Client: The target is the outer membrane lipoprotein carrier protein LolA, from Bacteroidota.

Target sequence: MMNPKNLTTFVIIFLSLNVIQAQTKFEKEYRLKNTSVPAKVQAFIDSLPFQEKIKWYFEENNTGNSIEAKFKSDKIRYSVEFDTAGNIQDIEKEIHWTDMPASTQSRITAHLNTGYGYHKIQKIQIQYSGSSDDLINFINKKNTKNITIRYEIIVKTRLIRKVSLFEMTFDENGQHLNTAEIRFKNTDNLEY

Starting minibinder: MTEVERLRYVLQTRQNPLAASLQNVKEGAGNPLTPAERRELAQQIRKVAESQIALAEAEAAEQ

Backbone model:
């Protein structure tokens, strides 16, 4: 007869091990013609101070679908993401490691050293999210009111049997928020 | 950050690469692990187990 205390202890240990499931991000992108971009999405982009040619993509992934605008302004790579209803999700811009505050750098380094002893940072993006109006005001006037800042980092590491890519998200202070392994499935024009 | 919060963070951080390694092993199930691969996996498991023990001890000390 199983003791209820022993059953409870076994279940707690088992649940702890089940939390070990890695989050995986599968991504597939397709080029979109400008004529396939909803008017709402185009209007948001037109409100930003960028005149460069935009490459449009439809992205499928295991958490949902999105419309992305990718462009380069003053040699800086930007990505603007919308849901399929045309609602703005975020604006991302590629940055250098030294563009982050020193304390943020230290916390991200500590995270990587704790879990991923051998690692190489491949790409760093600062992500801005908020309402449509707040994002437009931020980009045009540098007003950060009601803007959430995150850092998204692509990390290459060697795990058993393969080199793995992880997408890691940190808040603006370097506190870790999420990690997902990137797995490629027949992708065109993915830039990591 | 409390000691318990810090230890939960360390545990979660070590769990992610272990989960990815286990997935890699599962995907290659037709190929036996080499001794080096077994050692690497065992080291990842040990780090997670040590973190779980430390967290449990810290939680007990707060009661």
């Amino acid at each position: 007869m199983m003791n209820p205390k022993n059953l409870t202890t076994f279940v707690i240990i088992f649940l702890s091990l089940n939390v070990i499931q890695a989050q995986t991000k599968f991504e597939k992108e397709y080029r979109l013609k400008n004529t396939s971009v909803p008017a709402k999405v185009q209007a948001f982009i037109d409100s930003l101070p960028f005149q460069e040619k935009i490459k449009w993509y439809f992205e499928e992934n295991n958490t949902g679908n999105s419309i992305e605008a990718k462009f380069k302004s003053d040699k800086i790579r930007y990505s603007v993401e919308f849901d399929t209803a045309g609602n703005i999700q975020d604006i991302e811009k590629e940055i250098h490691w030294t563009d982050m505050p020193a304390s943020t750098q230290s916390r991200i380094t500590a995270h990587l050293n704790t879990g991923y002893g051998y690692h190489k940072i491949q790409k760093i993006q600062i992500q801005y999210s908020g309402s449509s109006d707040d994002l437009i005001n931020f980009i045009n006037k540098k007003n950060t009111k009601n803007i959430t800042i995150r850092y998204e980092i692509i990390v290459k590491t060697r795990l058993i049997r393969k080199v793995s890519l992880f997408e890691m998200t940190f808040d603006e202070n370097g506190q870790h928020l999420n990690t997902a392994e990137i797995r490629f499935k027949n992708t065109d024009n993915l830039e990591y | 950050m409390t000691e318990v919060e810090r230890l939960r963070y360390v545990l979660q951080t070590r769990q992610n690469p272990l989960a990815a390694s286990l997935q890699n092993v599962k995907e290659g199930a037709g190929n036996p692990l080499t001794p080096a691969e077994r050692r690497e996996l065992a080291q990842q498991i040990r780090k997670v187990a040590e973190s779980q023990i430390a967290l449990a001890e810290a939680e007990a000390a707060e009661q």

Consultant: All structures and binding effects here are model predictions, so experiments might show something different.

Client: How does predicted binding shift, if at all, with Thr13→Ile, Glu27→Gly and Val48→Ala?

Consultant: It is predicted to shift sharply downward. Thr13 rests against the target's His111 and Thr114, Glu27 forms a salt bridge with its Arg183, and Val48 grazes its Ile20. This candidate has no reliable docking position. Glycine removes a charge and may loosen the first helix, but no replacement can be singled out.

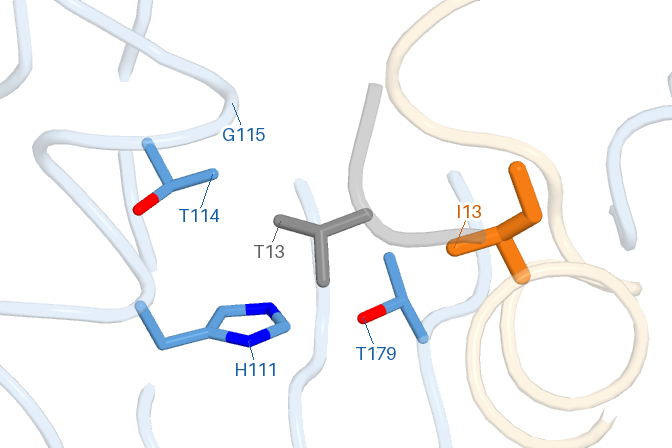
Thr13→Ile overlaid on the earlier pose near target His111 and Thr114, with the old side chain gray, the new one orange and target residues blue. Each close-up shows one of several predicted models, with close polar atoms joined by dashes; the text counts only contacts that most of the models share.

Client: Does Ala19→Pro improve on the incumbent, still the starting design?

Consultant: No, predicted binding declines. Alanine lies against the target's Ile20, Gln21 and Ala22, while proline keeps only Gln21. The binder shifts, gaining some packing but losing other contacts, including Glu27's salt bridge. Proline lacks a backbone NH and may distort the helix here.

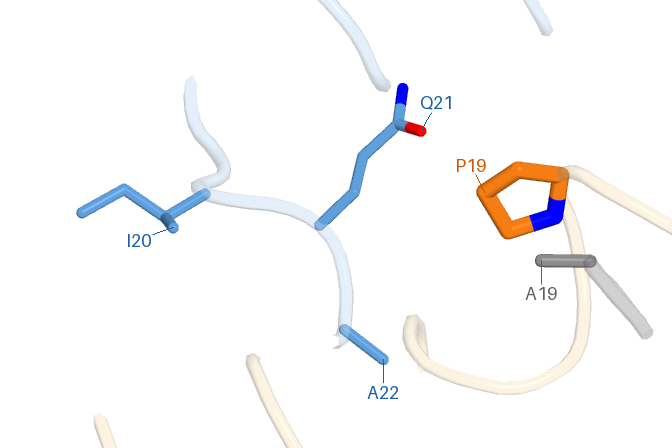
Ala19→Pro beside target Ile20, Gln21 and Ala22.

Client: Is the candidate with Asn16→Phe and Ser21→Ala modelled as a stronger binder?

Consultant: Yes, it is predicted to be stronger, and becomes the incumbent. Asn16 only skims the target, whereas phenylalanine settles against its Ala22, Phe166 and Thr179. Position 21 meets the target's Ile160 either way. Both replacements plausibly suit these largely nonpolar surfaces, though their contributions cannot be separated.

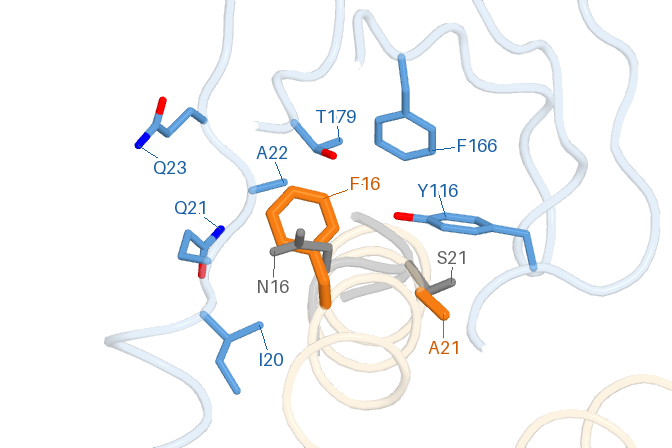
Asn16→Phe and Ser21→Ala, with target residues including Ala22, Phe166 and Thr179.

Client: What would you expect from Tyr9→Glu?

Consultant: Expect stronger binding, probably, so Glu9 is carried forward. Tyrosine hydrogen-bonds to the target's His111. Glutamate bonds to its Gln175 instead, and the binder's Thr13 takes up a bond to His111. That rearrangement may explain the gain.

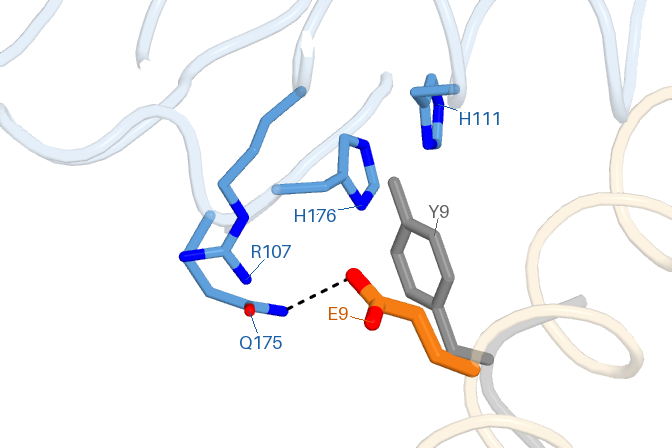
Tyr9→Glu near target His111, Gln175 and His176.

Client: Is Val25→Ile predicted to bind more weakly than the incumbent, or more strongly?

Consultant: Probably neither; the predictions are roughly equal. Valine brushes the target's Ile160 and Arg161. The longer isoleucine packs against Ile160, and the binder's Ile45 reaches the target's Phe10, without evident benefit. Val25 stays.

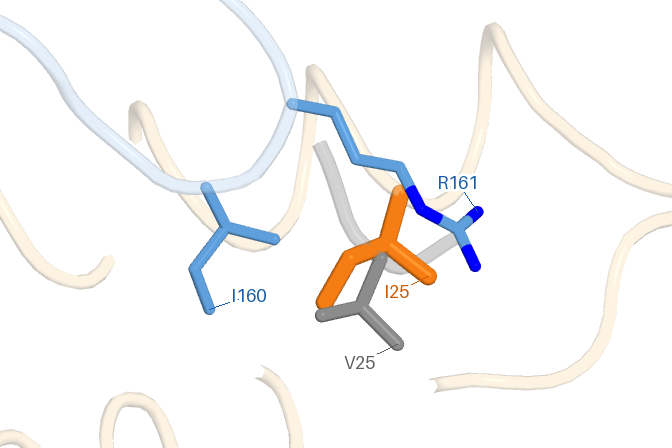
Val25→Ile beside target Ile160 and Arg161.

Client: Does Gly28→Ser shift the computed binding?

Consultant: It doesn't shift appreciably in the prediction, so Gly28 stays. Glycine's backbone hydrogen-bonds to the target's Arg161, which serine only grazes. Neighboring binder residues also hold that arginine, perhaps cushioning the loss.

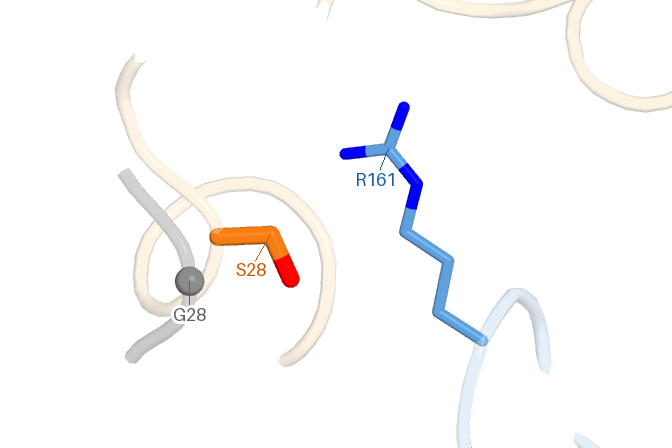
Gly28→Ser beside target Arg161.

Client: Do Pro17→Tyr, Val25→Thr and Glu40→Gln improve the modelled binding?

Consultant: No, predicted binding declines steeply. Pro17 nestles against the target's Gly115, Tyr116 and Leu159, but tyrosine retains only Gly115. Gln40, on the second helix, gives up glutamate's salt bridge to the target's Arg158. Thr25 packs on the target's Ile160 and makes a backbone hydrogen bond to Arg161. The lost packing and charge pairing are both suspects.

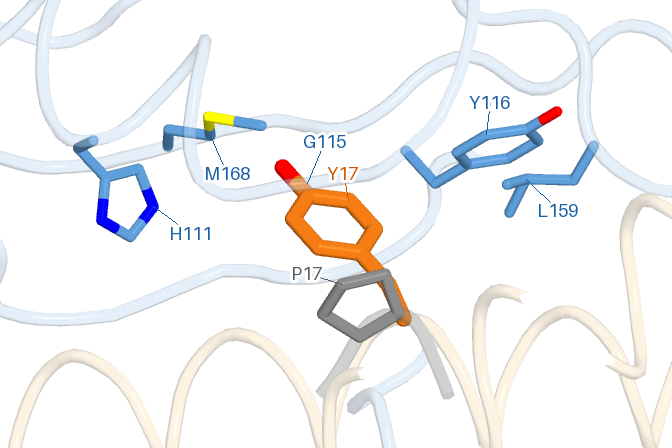
Pro17→Tyr near target Gly115, Tyr116 and Leu159.

Client: Are Ala20→Val, Lys26→Arg and Gln44→Met expected to make a stronger binder?

Consultant: Yes, the prediction is stronger, and this becomes the incumbent. Ala20 hardly reaches the target's Leu159 and Phe166, while valine packs against both. Position 26 has no lasting target contact before or after, and position 44 still just brushes Leu159. The binder's Glu27 also gains a salt bridge to the target's Lys162, though its Asn24 and Glu37 lose contacts with Ile160. Filling the hydrophobic gap is a plausible cause, but Val20 is not tried alone.

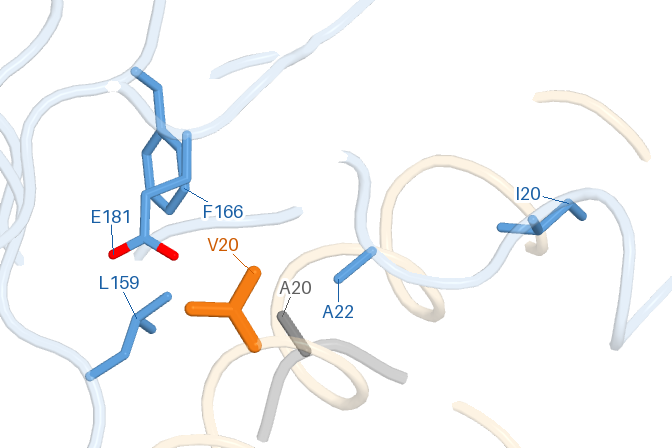
Ala20→Val near target Leu159 and Phe166.

Client: What should I expect from Pro17→Val?

Consultant: Expect weaker binding, likely. Valine touches the same target residues as proline, Gly115, Tyr116 and Leu159, and the binder even adds contacts elsewhere, so the contacts don't explain it. Proline's compact, rigid ring may shape this stretch of helix in a way valine cannot.

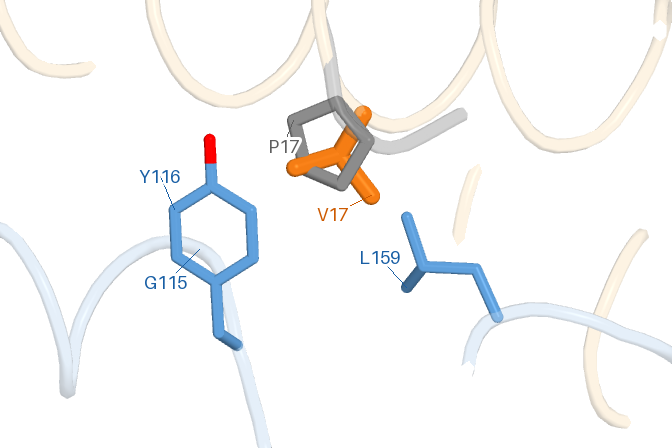
Pro17→Val against target Gly115, Tyr116 and Leu159.

Client: Is the candidate with Leu33→Arg, Glu37→Leu and Leu41→Met predicted to bind more weakly or more strongly?

Consultant: Far more weakly, the model predicts. Leu37 and Met41 pack against the target's Ile160, but Glu37's salt bridge to its Arg161 is gone. So are the backbone hydrogen bonds to Arg161 from the binder's Gly28, Asn31 and Pro32. In the loop, Arg33 loses leucine's light contact. Removing a negative charge and adding a positive one nearby may dislodge Arg161, though the replacements are not separated.

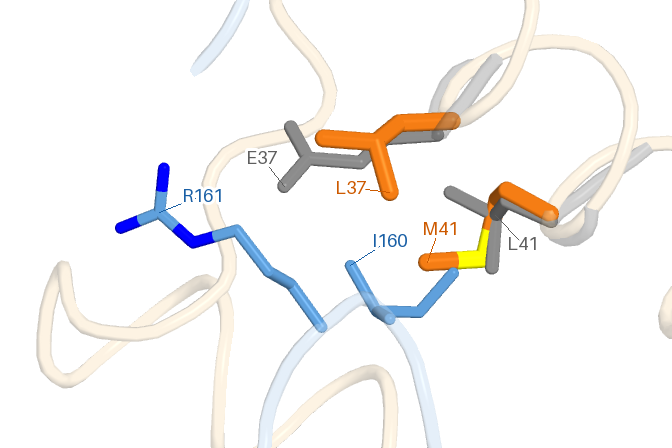
Glu37→Leu and Leu41→Met near target Ile160 and Arg161, with the old binder overlaid on the new pose.

Client: How does computed binding shift with Val25→Ile and Gly28→Ser together?

Consultant: No real shift is predicted. Isoleucine packs against the target's Ile160, as valine now does, and serine leans on its Arg161 in place of glycine's backbone bond. The binder's Asn24, Glu37 and Leu41 add contacts with Ile160, apparently to little effect. Neither replacement is kept.

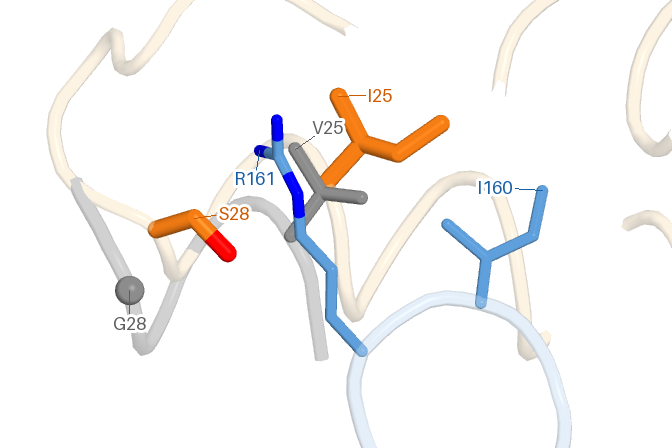
Val25→Ile and Gly28→Ser beside target Ile160 and Arg161.

Client: Do Val10→Ile and Val25→Ile improve on the incumbent?

Consultant: No, predicted binding is on a par, and the incumbent stays. Either residue at position 10 only skirts the target's Thr114, and either at 25 meets its Ile160. Slightly longer side chains seem to find nothing useful to fill.

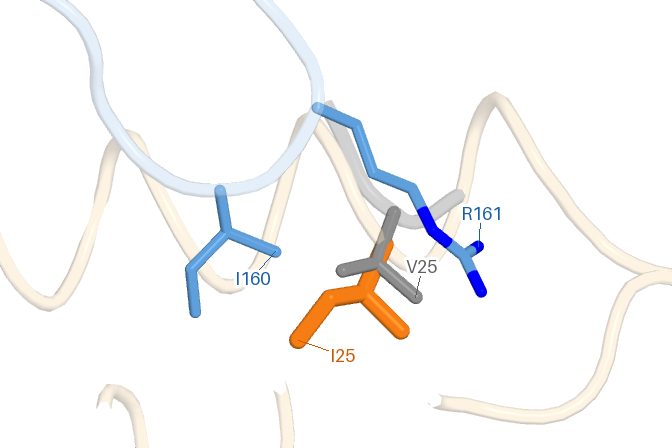
Val25→Ile with target Ile160 and Arg161.

Client: Is Gly28→Ser alone, on this incumbent, modelled as a stronger binder?

Consultant: No, it is predicted to bind about as well and is not adopted. Serine hydrogen-bonds to the target's Arg161 where glycine's backbone does, plausibly an even exchange. The binder's Ala19 also gains contact with the target's Ile20.

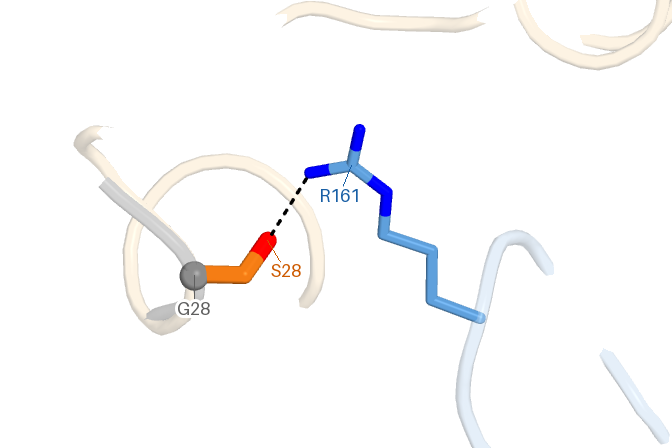
Gly28→Ser with target Arg161.

Client: What would you expect from Val25→Ile alone on this incumbent?

Consultant: Expect roughly unchanged binding, so valine remains. Both side chains meet the target's Ile160. The binder's Glu37 and Leu41 gain packing there, while its Phe16 loses the target's Ala22. Either branched hydrophobic residue seems adequate.

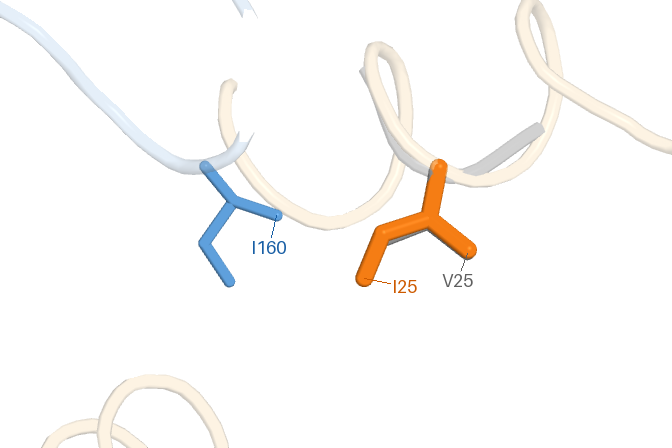
Val25→Ile beside target Ile160, with the old binder overlaid on the new pose.

Client: Is the candidate with Glu9→Thr, Thr13→Gln and Pro17→Phe predicted to bind more weakly or more strongly?

Consultant: Much more weakly, in the prediction. Position 9, by now only lightly in contact, remains so. Gln13 keeps threonine's hydrogen bond to the target's His111 but loses its Thr114. Phe17 leaves the target's Gly115 and Tyr116, lying against Leu159 and Phe166, and the whole binder shifts. Displacing proline may contribute, as with valine, but it is not isolated here.

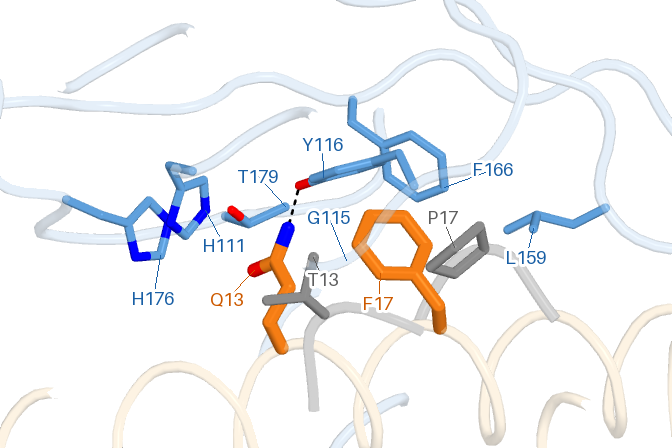
Pro17→Phe and Thr13→Gln, with target residues including His111, Leu159 and Phe166.

Client: Which design is best overall?

Consultant: The incumbent carrying Tyr9→Glu, Asn16→Phe, Ala20→Val, Ser21→Ala, Lys26→Arg and Gln44→Met. It has a confidently modelled interface and is predicted to bind far better than the start.

Final sequence: MTEVERLREVLQTRQFPLAVALQNVREGAGNPLTPAERRELAQMIRKVAESQIALAEAEAAEQ

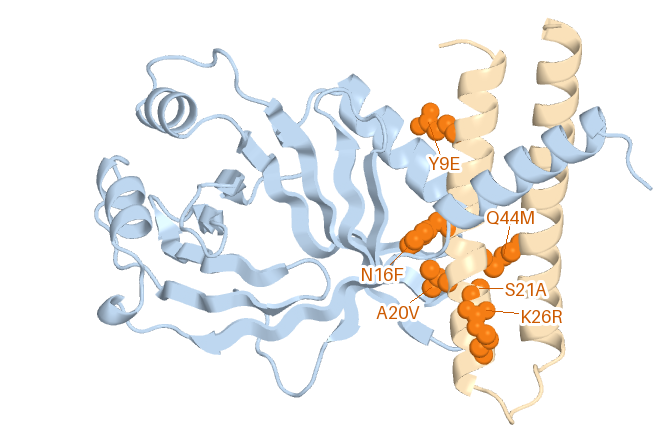
The final complex, with the target pale blue, the binder pale orange and side chains that differ from the start as orange spheres.

Client: What does this target want from a binder?

Consultant: The predictions favor a nonpolar face on the first helix: aromatic Phe16 against the target's Ala22, Phe166 and Thr179, Val20 against its Leu159 and Phe166, and compact Pro17 against its Gly115, Tyr116 and Leu159. Small Ala21 and either valine or isoleucine at 25 cover the target's Ile160.

Polar contacts flank that face. At one end, Thr13 bonds to the target's His111, and glutamate is favored over tyrosine at 9. At the other, acidic side chains meet positive ones: Glu27 pairs with the target's Lys162 and Arg183, and Glu37 with its Arg161, which the binder's backbone at 28, 31 and 32 also holds. Serine is tolerated at 28.

The predictions argue against proline at 19 and against replacing Pro17. Removing Glu27, Glu37 or Glu40 also looks risky, although each is lost only alongside other replacements. Extra packing around the target's Ile160 brings no predicted gain by itself.